The target is hypoxanthine phosphoribosyltransferase from Cytophagales.

Target sequence: MESSTRLLIQDKYFVPYLSEQQMRQRVQELGKQIATDYADKKPLLLCILNGSFIFAADLVRSMDTVCQVSFLKYSSYIKDKSSNQAKDLLGIQGLNENLKDRHLIVVEDIVDTGTTMDKLLKELDSHKPASIEIATCLFKPSALKFNISPKYVAFSIPNHFVIGYGLDYDNYGRHLSGIYICDEDE

Starting minibinder sequence: QSLSAIERLAAAFQAYAREYNRKYYGDDDDDDDSKRFKKAKKKKKNRTPEERAAARRYRRLERLLWKYYEATDPTSPLYLTPEERAAQQ

All structures and binding outcomes here are computed predictions, and none comes from an experiment.

## Mutant 1: S34G

S34G, in the binder's second helix, is predicted to lower affinity. The serine rests against target Y169 and hydrogen-bonds to the backbone of target D170. The mutant cannot be placed reliably on the target, so its contacts are unknown. Glycine has no hydroxyl and tends to loosen helices, either of which could explain the loss. The starting sequence remains the working design.

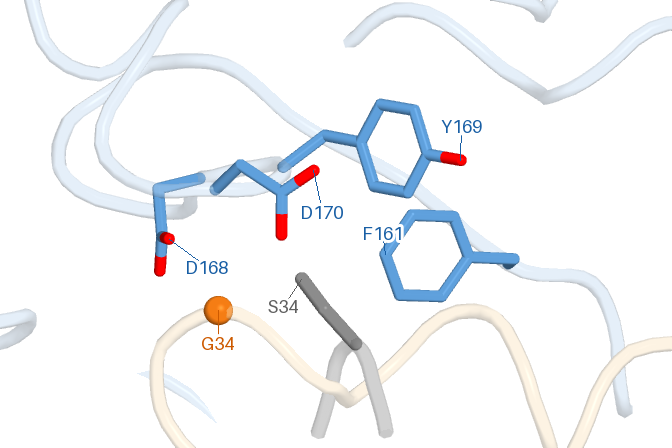
S34G overlaid on the earlier design's pose, with the old side chain gray, the new residue orange and target F161, D168, Y169 and D170 blue. Dashes in these pictures mark polar contacts in a single prediction; the text goes by what most predictions agree on, which may be fewer bonds.

## Mutant 2: K38L

K38L, one turn further along, leaves predicted binding about the same. The lysine lies against target Y169 and forms a salt bridge with target D170, whereas leucine only grazes target K12. Binder S34 also loses its hydrogen bond, while binder R36 gains contact with target T113. The salt bridge appears dispensable, but the edit offers no advantage and is dropped.

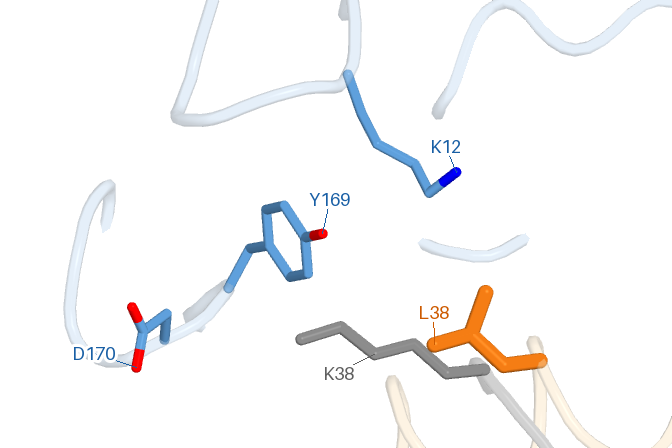
K38L with target K12, Y169 and D170.

## Mutant 3: L65F

Introduced into the binder's third helix, L65F improves predicted binding. Leucine makes no consistent contact with the target, but the larger phenylalanine reaches target P141. Aromatic rings pack well against proline, which probably accounts for the gain. Binder Y58 also adds a hydrogen bond to target N159 and binder T75 meets target V153, although binder Q14 eases away from P141. L65F enters the working design.

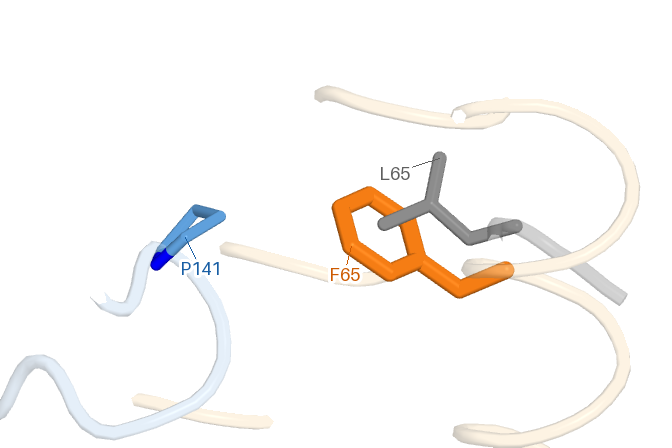
L65F with target P141.

## Mutant 4: K44R

With K44R, in the binder's second helix, affinity is expected to stay put. Lysine only brushes target E186, and arginine does no more with target E184. Both carry a charge that suits this acidic tail, but neither forms a steady salt bridge to it. The working design keeps K44.

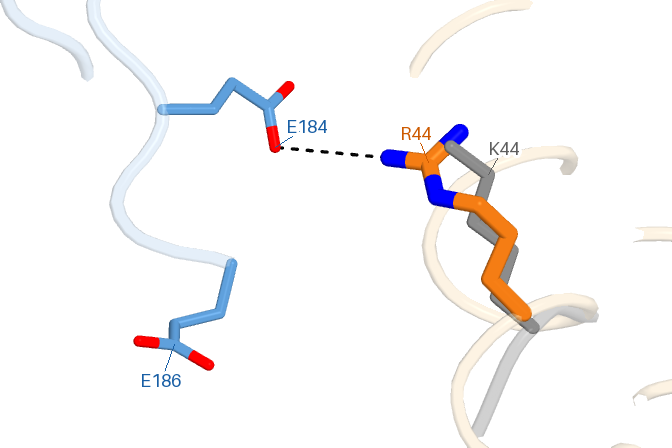
K44R with target E184 and E186.

## Mutant 5: D33R

Against the working design, the D33R mutant is predicted to bind more tightly. The aspartate, in the binder's second helix, sits close to target D112, which is also negative. Arginine instead lies along target F161 and L167 and hydrogen-bonds to the backbone of target V162 and D168, while binder F37 loses contact with target K12.

The edit probably helps in two ways: it removes a repulsion, and it supplies a long side chain whose stem can cover hydrophobic surface while its tip donates hydrogen bonds to backbone carbonyls. D33R is carried forward with L65F.

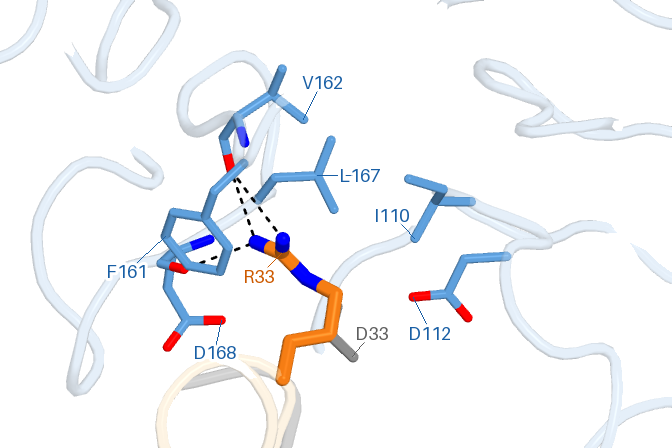
D33R with target I110, D112, F161, V162, L167 and D168.

## Mutant 6: Q14K

For Q14K, in the binder's first helix, the prediction is roughly equal affinity. In the working design the glutamine only skims target P141, and lysine does likewise. Binder N21 gains contact with target K145, to no evident benefit. With so little contact at this position, the added charge seems to matter little, and Q14 stays.

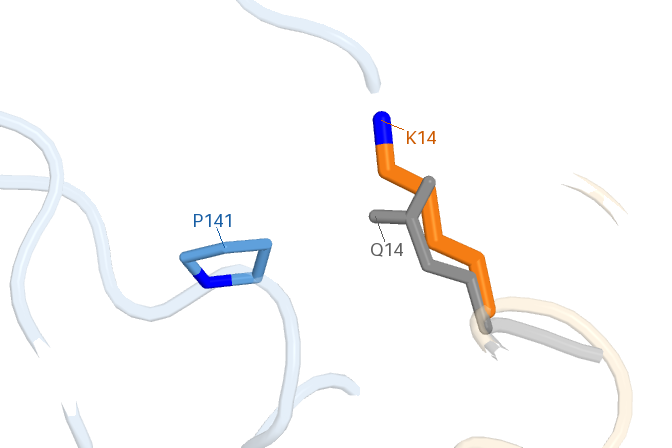
Q14K with target P141.

## Mutant 7: A17T

A17T, also in the first helix, is modelled as affinity-lowering. Both alanine and threonine sit against target S142, but in the mutant binder Y58 and E62 lose their hydrogen bonds to target N159. The bulkier, branched threonine, which also suits a helix less well, may disturb a close fit against the target loop. The working design retains alanine.

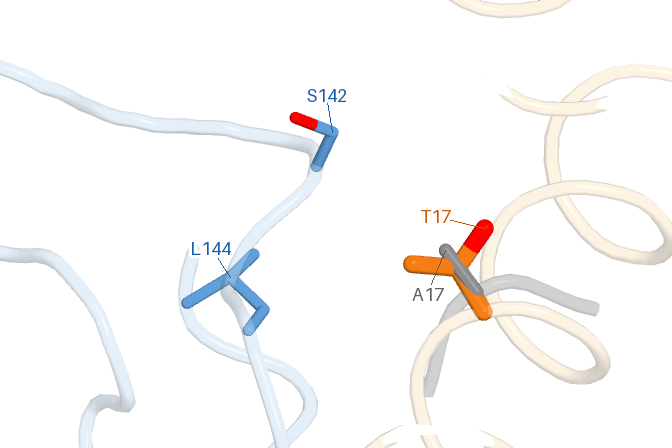
A17T with target S142 and L144.

## Mutant 8: R36H

R36H, in the second helix, makes the binder's predicted hold on the target weaker. Arginine forms a salt bridge with target D112, while histidine makes only glancing contact with target T113. Shorter and mostly uncharged at neutral pH, histidine probably cannot replace that pairing. A new contact between binder N21 and target K145 does not make up for it, and R36 is kept.

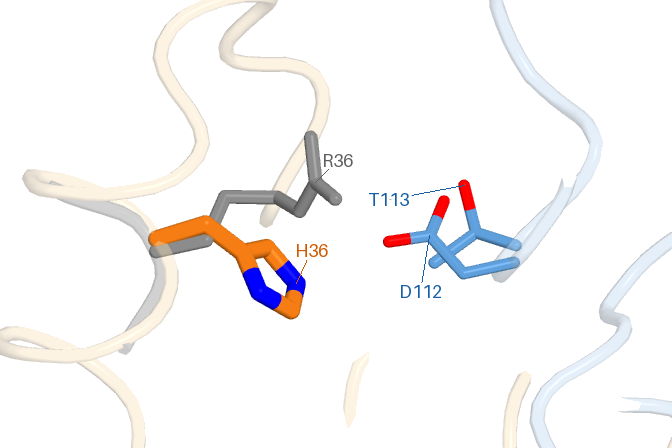
R36H with target D112 and T113.

## Mutant 9: F13K

Placed in the binder's first helix, F13K severely impairs predicted binding. Phenylalanine rests on target S142, and lysine keeps that contact and even adds a hydrogen bond to the serine's backbone. Further along the helix, however, binder R18 loses its packing against target L144, K145 and F146.

The aromatic ring may help seat the helix against this loop in a way that a flexible, charged side chain cannot. A new hydrogen bond has to be weighed against what is lost around it. The edit is discarded.

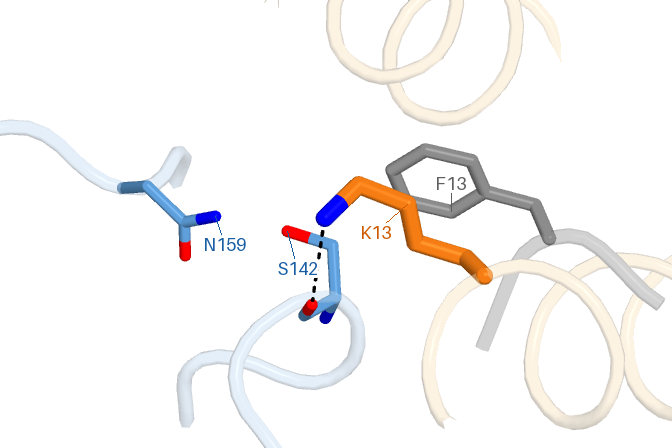
F13K with target S142 and N159, the old binder overlaid on the new pose.

## Mutant 10: F37Y

With F37Y, in the binder's second helix, computed affinity holds about steady. Phenylalanine touches target F161 and C182, and tyrosine keeps only the F161 contact. The ring they share seems to be enough, with the hydroxyl adding nothing useful. F37 remains.

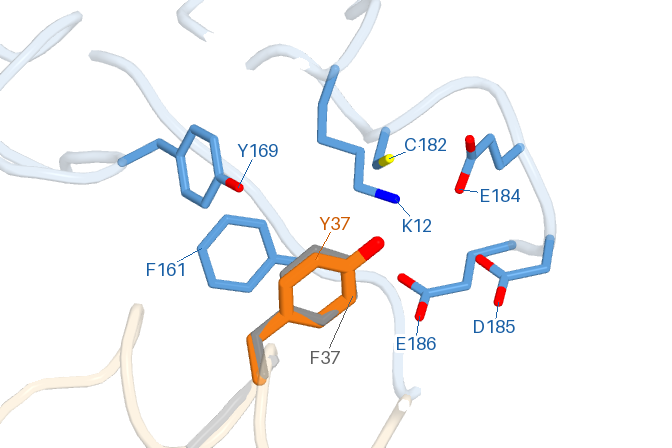
F37Y with nearby target residues, including K12, F161, Y169 and C182.

## Mutant 11: T75G

The T75G mutant and the working design are predicted to bind about equally. In the loop after the binder's third helix, threonine contacts target V153 and F155 and hydrogen-bonds to target S156 through both side chain and backbone. Glycine keeps only the bond between backbones, and binder P77 loses contact with target F155. The threonine side chain apparently contributes little overall. The edit is not adopted.

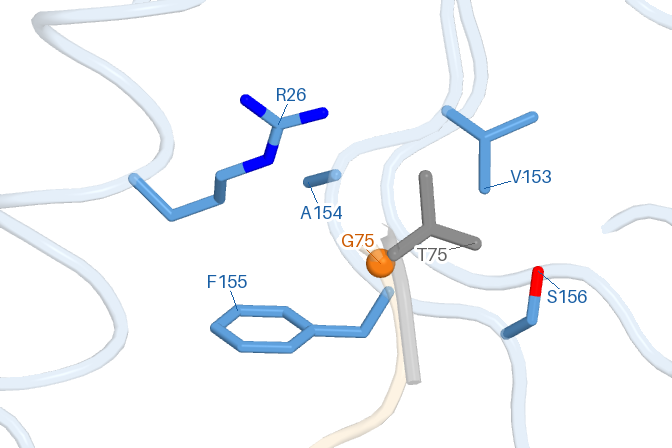
T75G with target R26, V153, A154, F155 and S156.

## Mutant 12: D28E

D28E, in the loop between the binder's first two helices, gives no clear change in predicted affinity. The aspartate uses its backbone to hydrogen-bond to target K145, while glutamate hardly reaches that residue. The negative charge is preserved, and a single bond from a presumably flexible loop may be worth little. D28 stays.

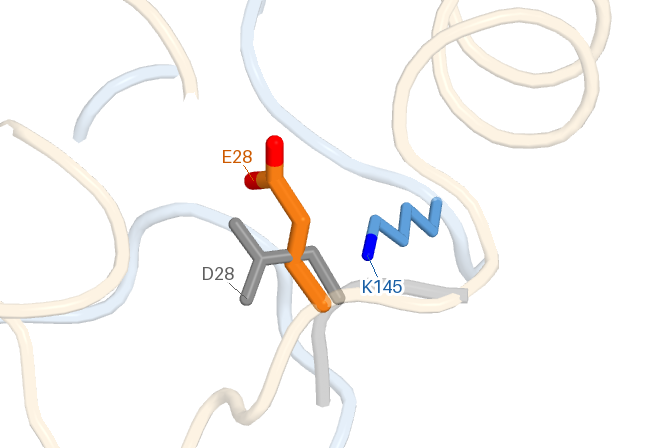
D28E with target K145.

## Mutant 13: K44E

K44E is modelled as affinity-preserving. The lysine's faint contact with target E186 gives way to no consistent contact at all. Elsewhere, binder F37 regains target K12, binder K41 no longer sits near that like charge, and binder Y58 and E62 lose their hydrogen bonds to target N159. Since arginine and glutamate both leave the prediction about unchanged, this second-helix position looks peripheral. The working design again keeps lysine.

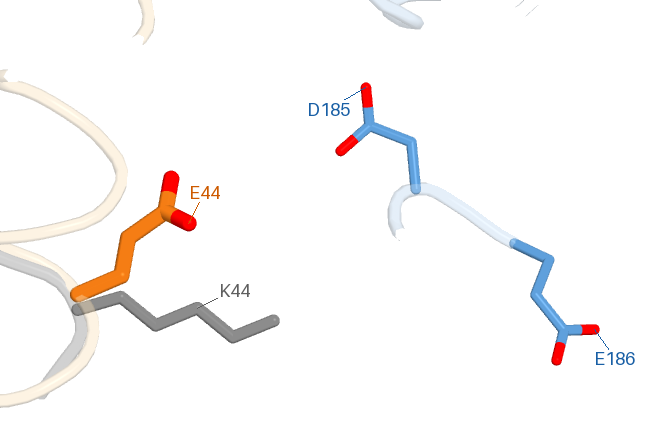
K44E with target D185 and E186.

## Mutant 14: A17D

A17D makes the binder's predicted affinity far worse. Where alanine sits against target S142, aspartate only grazes S142 and A143. Its neighbours in the first helix suffer too: binder R18 loses target F146 and N147, and binder N21 loses its hydrogen bond to the S142 backbone. Binder F37 regains target K12, which does not compensate.

Together with A17T, this suggests a spot suited to a small, helix-friendly residue. Aspartate may do more harm because it also brings an unpaired charge near the target's backbone carbonyls. Alanine is retained.

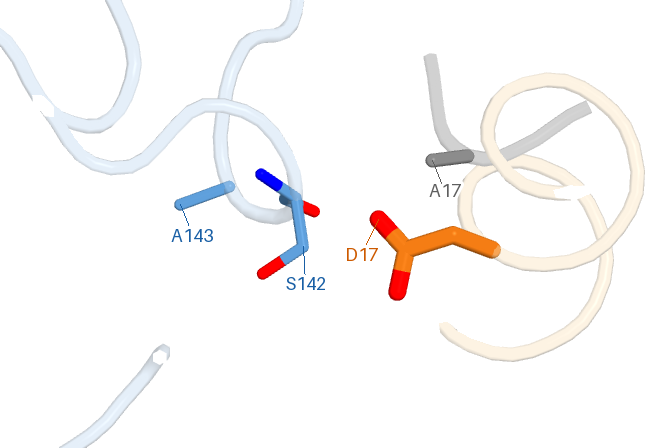
A17D with target S142 and A143.

## Mutant 15: P77D

Introduced into the loop after the binder's third helix, P77D has little effect on predicted binding. Proline lies against target L18 and F155, whereas aspartate finds no steady partner. Binder T75 also loses its packing with target V153 and F155, and binder E62 its hydrogen bond to target N159. The contacts do not explain why these losses cost so little. P77 is kept.

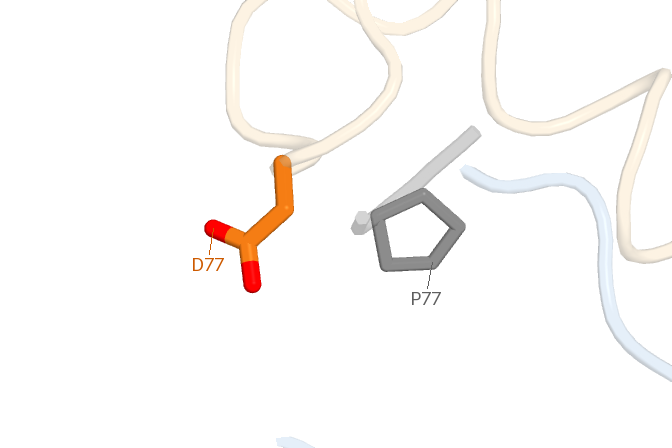
P77D, with the old binder overlaid on the new pose and no target residue near enough to draw.

## Mutant 16: Y79A

With Y79A, in the same binder loop, affinity is expected to increase greatly. Tyrosine has no lasting contact with the target. Alanine nestles against target L18 and F155, and its backbone hydrogen-bonds to target Y17 and to the backbone of target S156. Removing the large ring probably lets the loop settle closer and present its main chain to the target.

Other contacts shift as well. The backbone of binder T75 bonds to target R26, binder S76 meets target V153, and binder F37 regains target K12. Binder Y58 and E62 give up their bonds to target N159, and binder W66 leaves target S156. Y79A joins the working design.

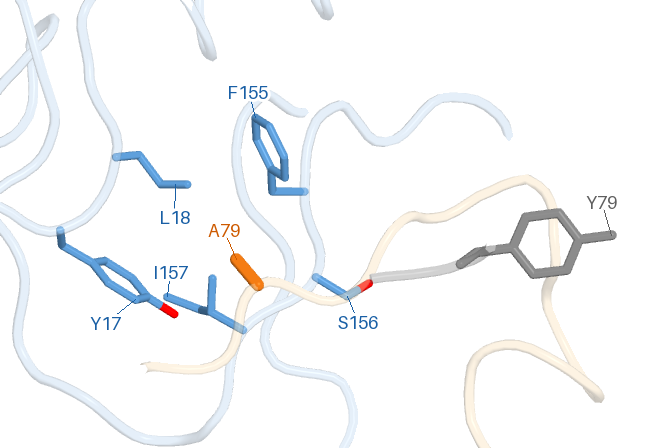
Y79A with target Y17, L18, F155, S156 and I157, the old binder overlaid on the new pose.

## What the predictions favor

The best design overall carries D33R, L65F and Y79A. It is predicted to bind far better than the starting sequence, and its interface is modelled with confidence.

Final sequence: QSLSAIERLAAAFQAYAREYNRKYYGDDDDDDRSKRFKKAKKKKKNRTPEERAAARRYRRLERLFWKYYEATDPTSPLALTPEERAAQQ

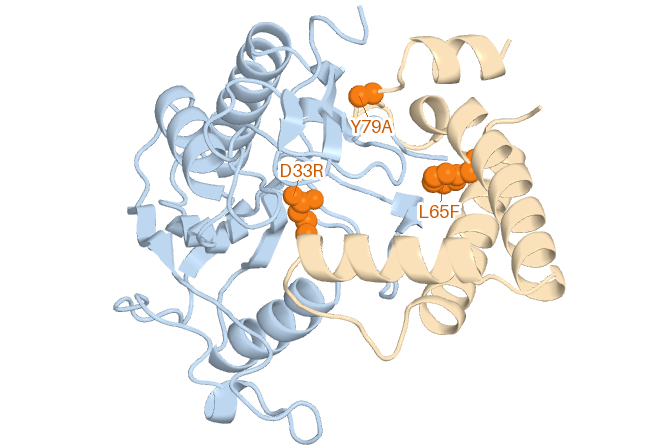
The whole final complex, with the target pale blue, the binder pale orange and the side chains changed by D33R, L65F and Y79A as orange spheres.

Along the target loop from P141 to N147, the predictions favor a close fit by the binder's first and third helices. Binder R18 packs along the loop, N21 hydrogen-bonds to its backbone, and the aromatic F65, W66 and Y69 gather around target P141. Of these, only position 65 is tested, and it prefers phenylalanine to leucine. Binder position 13 strongly prefers phenylalanine to lysine. Position 17 does best with a small alanine, even though that residue makes no steady contact in the final model.

Near target D112 and the stretch from F161 to D170, the predictions favor long, positive side chains, with arginine at binder positions 33 and 36. Serine is preferred to glycine at 34, and either phenylalanine or tyrosine serves at 37. At target Y17, L18, F155 and S156, they favor a small residue at binder position 79, in a loop that lies close enough to form backbone hydrogen bonds.

The edits tried at binder positions 14, 28, 38, 44, 75 and 77 make little predicted difference, though all precede the loop shift that comes with Y79A. The choices to avoid, by these predictions, are lysine at 13, added bulk or negative charge at 17, aspartate at 33, glycine at 34, loss of the salt bridge at 36 and a bulky tyrosine at 79.